Engineer: How does a binder grip a helical surface where glycines and serines offer little to hold, and hydrophobic patches lie among charged side chains? That is the problem on the YfcL protein from Alteromonadaceae.

The target sequence: MQHQDTQQNQEPHQAFEALVDTIQNKFDGVVEHGTDQELFIAGYLSGHFSLVVSQCQLQGEETAAALNTQMLASLDKAFADGELEEPDQQQVKAFWAACIQ

The starting minibinder, 93 residues long: MSELEEKFEEAEKLVNEITAILLKLEEPPKSRVEAFEKYMERLEELFEEIKEEAEDDDPELKELVDEAFDRIYDFIDDWSEKLKKRLEKREKQ

This is the structural model for those sequences.
């Protein structure tokens, strides 16, 4: 009898949680060493990240590719609503790209 | 699941609005304080609705929703404290 669903989900889940922790540590590192602008950028990403991680888990898509795709979609939606000026948008996307690499 | 997905989309918008207010690093005008409080109240209501719906459907789904609540509230608490500390340093200098 195949019981692969649980074990396969556990292994990708553990890898996903490690990725999430790595990214969260990069945001937290800005608190100790960053400028006010860098803190703003990390906080903005942290807010989006907090919900996007949960969405990936609820959809059963716990991969770096899914996280990046949904994170960019979340950011683009917020940018279209005019929440940030364009220089801040560029910094947000640049920092996210550095975090997910 | 369609209704739950719609509620998570609303939660995303609320978190974005809350985050934008938190990150201004300045004394907010009264209208922004009122918006923050309204968004927090709606967010709390929304998560209770999501949690209740998850309990009806699937206990494993409920755990994922509880974890999502915790992650978002921890973000709000953590970053509120971080920003408060940064503002206090600026006032002392």

Analyst: It uses mainly its first and third helices. All structures and binding effects here are computed and would need experimental confirmation. Each variant is compared with the baseline, the best design so far.

Engineer: The binder's Ile72, in helix 3, rests on the target's Ser50 and Leu51. What does Ile72 to Val do to affinity?

Analyst: It raises predicted affinity, and Val72 enters the baseline. Valine keeps both contacts, and the binder's Phe75 now reaches target Ser50. One less carbon may let the helices fit more comfortably.

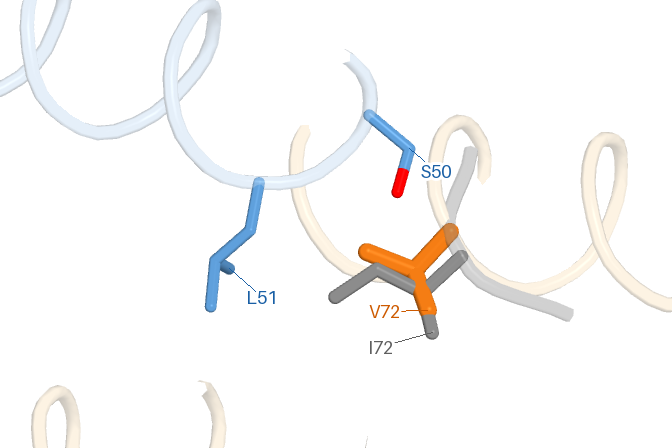
Ile72 to Val, with the old side chain gray, the new one orange, and target Ser50 and Leu51 blue. These views use one predicted model apiece and draw its polar contacts as dashes; only those that persist from model to model count as bonds in the text.

Engineer: In helix 1, Glu12 touches target Leu51 and pairs with target Lys77, while Asn16 hydrogen-bonds to target His48. Is Glu12 to Gln with Asn16 to Asp bad news?

Analyst: No, the prediction is good news, and both carry forward. Gln12 gives up the salt bridge and lies against target His48 and Leu51, while binder Ala11 and Val15 also meet that leucine. Asp16 keeps the hydrogen bond, though near the target's negative Glu83. Better packing may explain the gain, but this pair alone credits neither substitution.

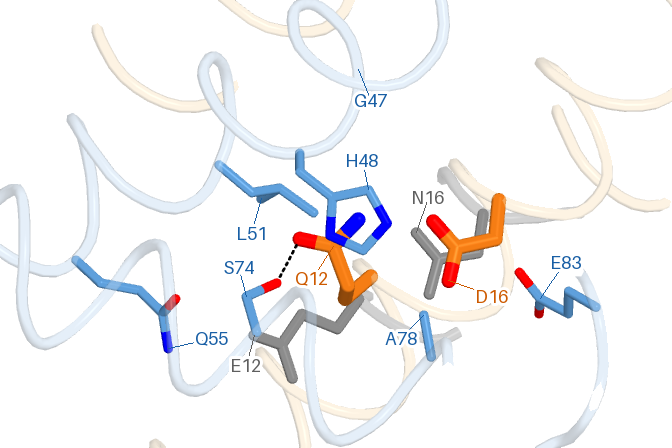
Glu12 to Gln and Asn16 to Asp, with target His48, Leu51 and Glu83.

Engineer: In helix 3, Glu67 has no lasting contact, and Phe75 covers target Ser46 and Gly47. What happens with Glu67 to Gln and Phe75 to His?

Analyst: Predicted binding is roughly unchanged, so the baseline stays. His75 keeps that packing, and both it and binder Trp79 hydrogen-bond to target Ser46. Gln67 only grazes target Ser54. The substitutions could be neutral or could offset each other.

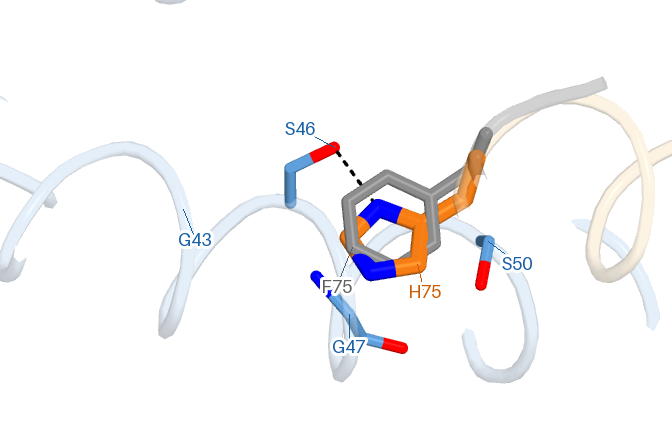
Phe75 to His beside target Ser46 and Gly47.

Engineer: Asp66, in helix 3, has no stable partner on the target. In what direction, if any, would Asp66 to Glu move binding?

Analyst: Downward, in the model. Glu66 finds no partner either, and binder Phe8 loses target Gln55. The contacts offer no clear explanation.

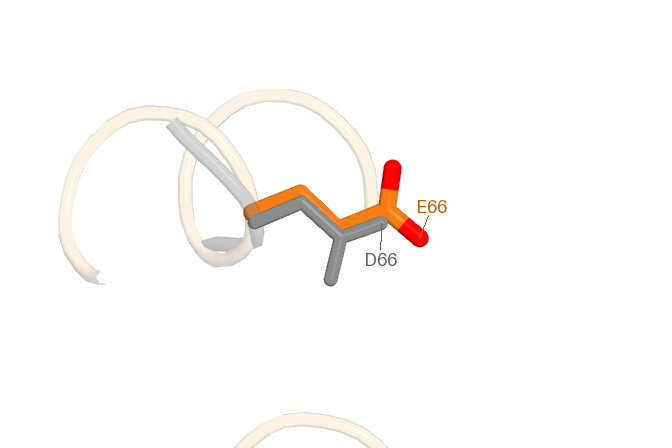
Asp66 to Glu, with no target residue near enough to draw.

Engineer: Asp16 hydrogen-bonds to target His48, close to target Glu83. Is the reversion, Asp16 to Asn, predicted to bind more strongly?

Analyst: No, it appears comparable, so Asp16 stays. Asn16 hydrogen-bonds to both residues, but binder Ala11 and Val15 leave target Leu51. Since either residue serves here, Gln12 probably supplies the earlier gain.

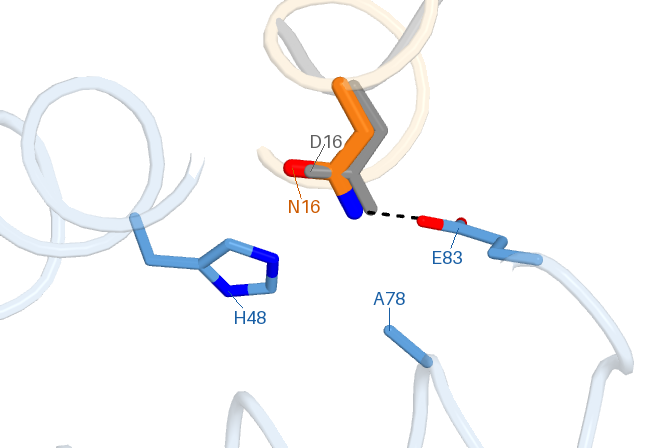
Asp16 to Asn near target His48, Ala78 and Glu83.

Engineer: Phe8, in helix 1, sits against target Leu51, Gln55 and Leu58. Ala68, in helix 3, just brushes target Ser54. Does Phe8 to Leu with Ala68 to Tyr help or hurt?

Analyst: It hurts predicted binding badly, and the binder cannot be placed reliably. Leucine may cover too little of the patch, or tyrosine may crowd the interface.

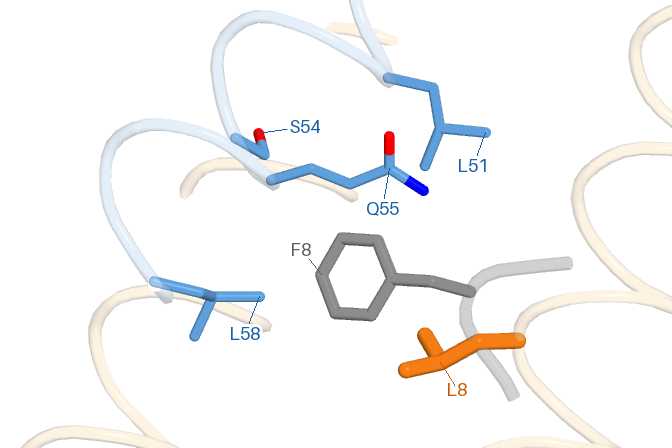
Phe8 to Leu with target Leu51, Gln55 and Leu58.

Engineer: Given that light touch on target Ser54, what does Ala68 to Asp alone do to affinity?

Analyst: It lowers predicted affinity sharply. Asp68 hydrogen-bonds to the serine, but binder Arg71 loses its packing on target Ser50 and Val53. Confining a carboxylate here plausibly costs more than one hydrogen bond repays.

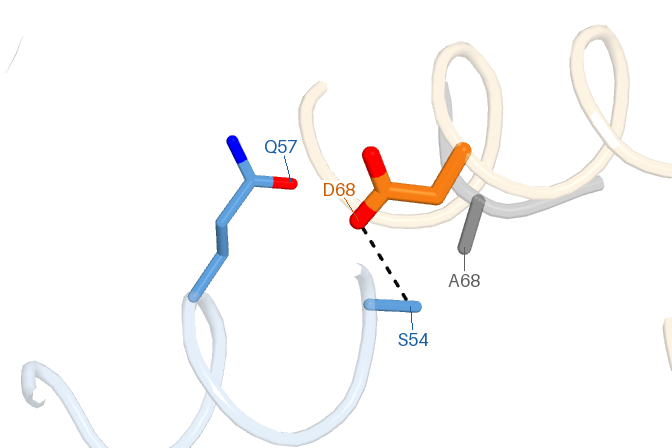
Ala68 to Asp beside target Ser54 and Gln57.

Engineer: Trp79, in helix 3, spans target Phe27, Val31, Leu39, Ala42, Gly43 and Ser46, while Phe75 covers target Ser46 and Gly47. Is Phe75 to His with Trp79 to Phe bad news?

Analyst: Yes, very bad news for predicted binding. His75 bonds to target Ser46, but Phe79 retains only target Val31, Leu39 and Gly43. With His75 tolerated earlier, the smaller ring at 79 is the likelier cause.

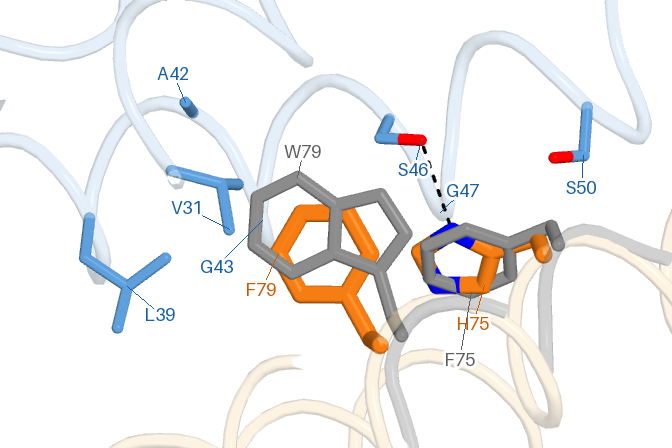
Trp79 to Phe and Phe75 to His, with target Val31, Leu39, Gly43 and Ser46.

Engineer: In helix 3, Ala68 skims target Ser54, and Asp78 lies near the like-charged target Asp28. What happens with Ala68 to Val and Asp78 to Tyr?

Analyst: Modelled binding gets much weaker, with no trustworthy arrangement of the complex. Position 68 may have little spare room, though Tyr78 could also be responsible.

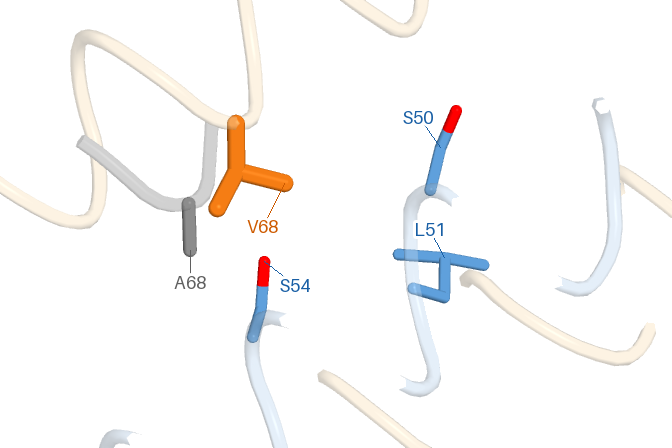
Ala68 to Val near target Ser50, Leu51 and Ser54.

Engineer: On helix 3, Arg71 pairs with target Glu17 and touches target Ser50 and Val53. Arg86 pairs with target Asp36, touches target Leu39 and hydrogen-bonds to the target backbone at Val31 and Gly34. Which way would Arg71 to Met with Arg86 to Tyr move binding?

Analyst: Steeply downward, by prediction. Met71 keeps only target Val53, while Tyr86 hydrogen-bonds to target Asp36 and still meets the leucine. Losing both salt bridges and the backbone bonds probably matters, though each substitution's share is unknown.

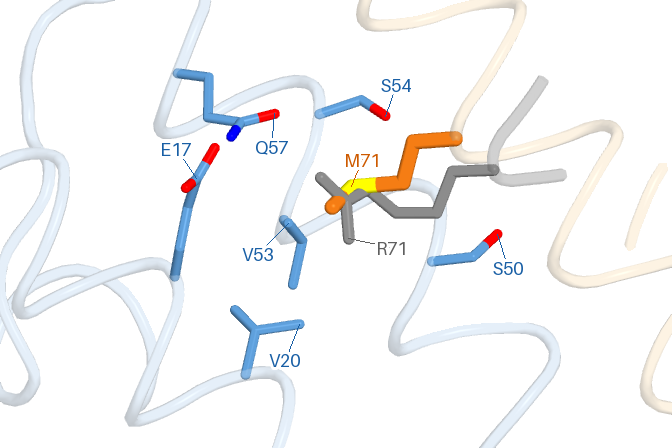
Arg71 to Met with target Glu17, Ser50 and Val53.

Engineer: Ala11, in helix 1, touches target Leu51, and Phe75 lies over target Ser46 and Gly47. Is Ala11 to Trp with Phe75 to Trp predicted to bind more strongly?

Analyst: No, it appears to bind far more weakly. Trp75 adds target Gly43 and Ser50, but Trp11 holds nothing consistently, the binder shifts, and its Phe8 loses target Leu51 and Gln55. The added bulk seems to unseat helix 1.

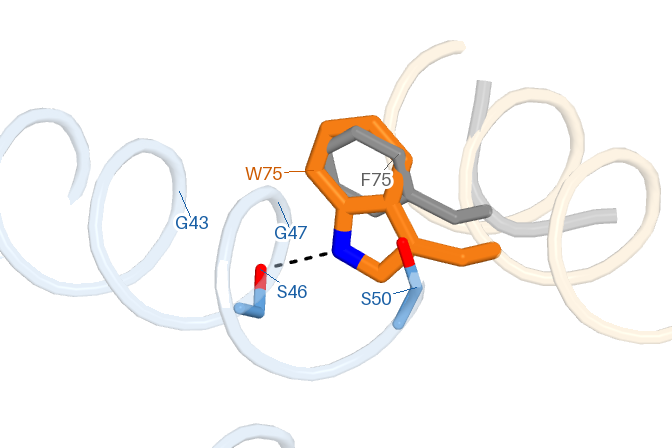
Phe75 to Trp with target Gly43, Ser46, Gly47 and Ser50.

Engineer: Leu23, in helix 1, contacts target Phe40 and Gly43. Does Leu23 to Met help or hurt?

Analyst: It hurts, in the prediction. Methionine touches the same residues, so the contacts don't explain it. Its more flexible chain may cost more to hold still.

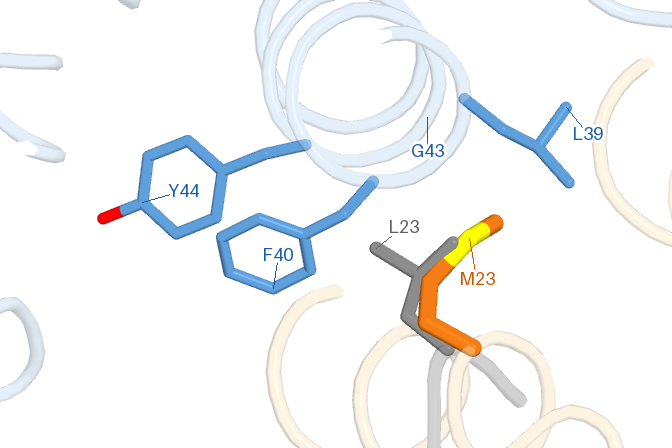
Leu23 to Met beside target Phe40, Gly43 and Tyr44.

Engineer: Arg71 engages target Glu17, Ser50 and Val53, and Lys82, further along helix 3, leans on target Val31. What does Arg71 to Gln with Lys82 to Ala do to affinity?

Analyst: It greatly lowers computed affinity. Gln71 merely grazes target Ser50, and Ala82 hardly reaches target Val31. Lost reach and positive charge are plausible causes at either position.

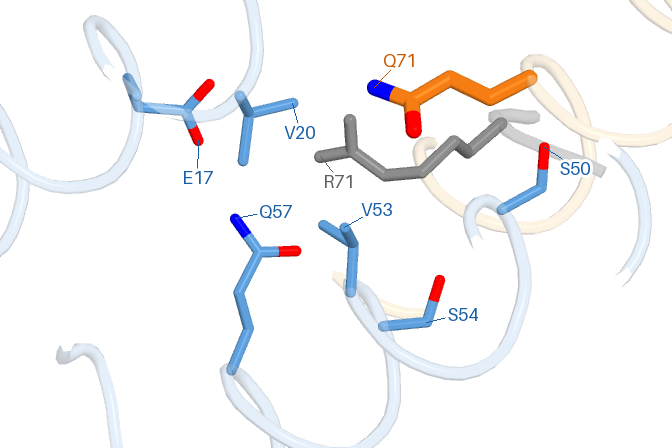
Arg71 to Gln with target Glu17, Ser50 and Val53.

Engineer: Neither Ser2 nor Ala20, in helix 1, keeps contact with the target. Is Ser2 to Thr with Ala20 to Leu bad news?

Analyst: No, it's good news for predicted binding, and both join the baseline. Leu20 reaches target Phe40, Tyr44 and Glu83, while Thr2 stays unengaged. Covering the aromatic patch is the likely benefit, although Leu20 is not assessed alone.

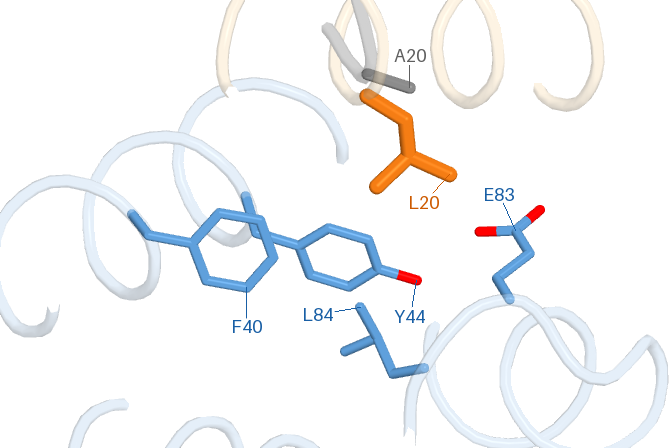
Ala20 to Leu with target Phe40, Tyr44, Glu83 and Leu84.

Engineer: Asp16 now lies against target His48 and Glu83, and Leu23 against target Phe40, Gly43 and Tyr44. What happens with Asp16 to Asn and Leu23 to Val?

Analyst: Expected binding is roughly unchanged, and neither is kept. Asn16 preserves the hydrogen bond to target His48. Val23 loses target Tyr44, but binder Thr19 picks it up, perhaps compensating.

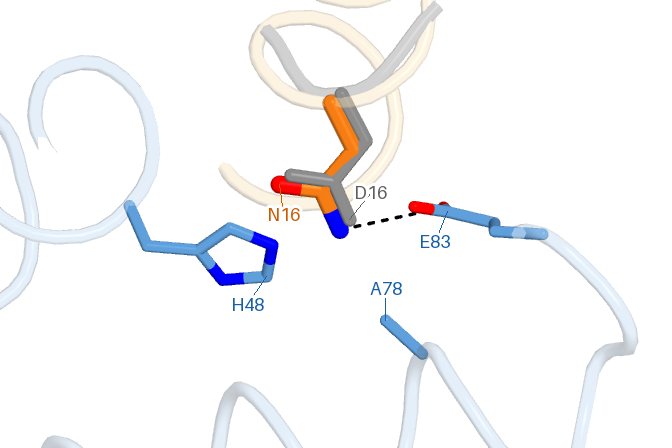
Asp16 to Asn beside target His48 and Glu83.

Engineer: Phe75 still covers target Ser46 and Gly47. In what direction, if any, would Phe75 to His alone move binding?

Analyst: Upward, in the model, so His75 is adopted. It keeps both contacts, adds target Ser50, and hydrogen-bonds to target Ser46, as binder Trp79 now does. A compact polar ring seems to suit these serines. The earlier neutral result may reflect the accompanying Gln67 or the different baseline.

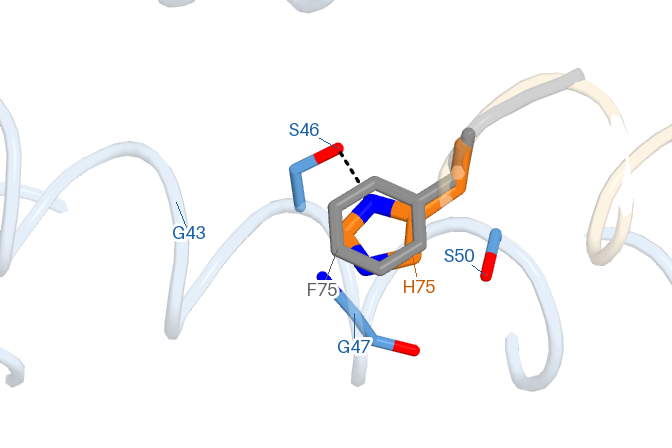
Phe75 to His with target Ser46, Gly47 and Ser50.

Engineer: Gln12 rests on target His48 and Leu51, while Glu63, in helix 3, has no regular target partner. Is Gln12 to Asp with Glu63 to Asp predicted to bind more strongly?

Analyst: No, it appears much weaker. Asp12 hydrogen-bonds to target Ser74 but leaves the histidine, and binder Val72 and His75 lose target Ser50. A short, charged residue probably fits position 12 poorly, though Asp63 may contribute, since aspartate is less suited to helices.

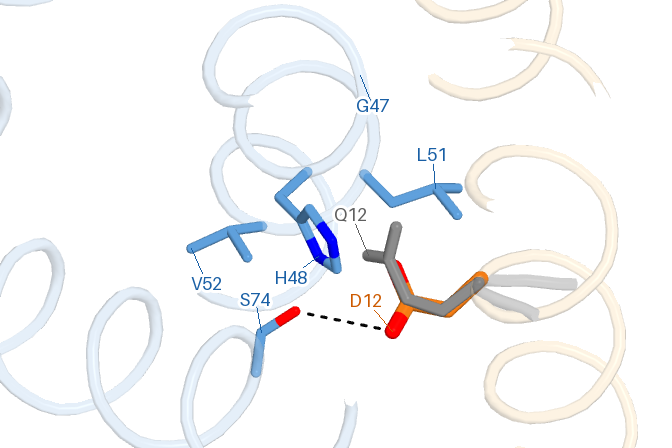
Gln12 to Asp near target His48, Leu51 and Ser74.

Engineer: Thr19, in helix 1, lightly touches target Gly43, Tyr44 and Gly47. Lys82 pairs with target Asp28 and contacts target Val31. Does Thr19 to Lys with Lys82 to Arg help or hurt?

Analyst: It severely hurts predicted binding, leaving no dependable model of the complex. A long, charged lysine may not fit against the target's glycines, but Arg82 cannot be cleared.

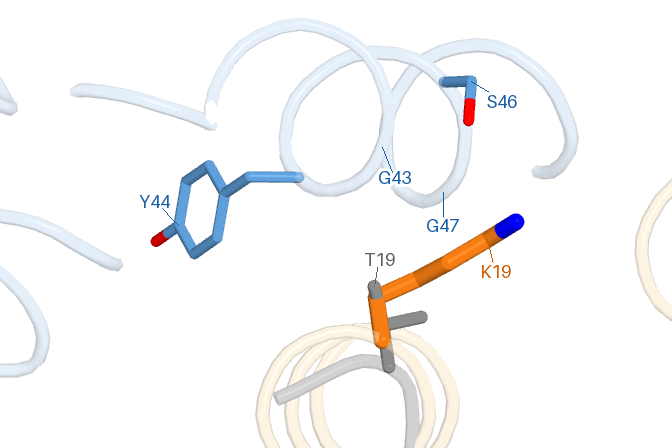
Thr19 to Lys facing target Gly43, Tyr44 and Gly47.

Engineer: Which design comes out best overall?

Analyst: The one combining Ser2 to Thr, Glu12 to Gln, Asn16 to Asp, Ala20 to Leu, Ile72 to Val and Phe75 to His. It is predicted to bind far better than the start, with a confidently modelled interface.

Its sequence: MTELEEKFEEAQKLVDEITLILLKLEEPPKSRVEAFEKYMERLEELFEEIKEEAEDDDPELKELVDEAFDRVYDHIDDWSEKLKKRLEKREKQ

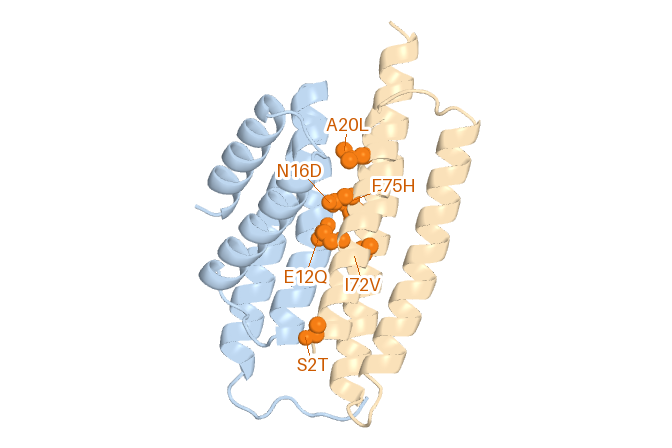
The final complex, with the target pale blue, the binder pale orange and the side chains changed from the start as orange spheres.

Engineer: What does this target want from a binder?

Analyst: On helix 1, the predictions favor hydrophobic cover: Phe8 over target Leu51 and Leu58, and Leu20 and Leu23 over target Phe40 and Tyr44. Between those patches, target His48 suits a neutral Gln12 and a hydrogen-bonding Asp or Asn at 16.

On helix 3, they favor a compact Val72, a polar ring at 75 and the broad Trp79, with both rings bonding to target Ser46. Long, positive Arg71, Lys82 and Arg86 match the target's Glu17, Asp28 and Asp36, though their support comes from paired substitutions.

They disfavor Asp68, Met23 and, without a clear reason, Glu66. Less directly, they argue against bulk at binder positions 11, 19 and 68, smaller side chains at 8 and 79, and aspartate at 12. Here a new hydrogen bond seems to pay only when the surrounding packing survives.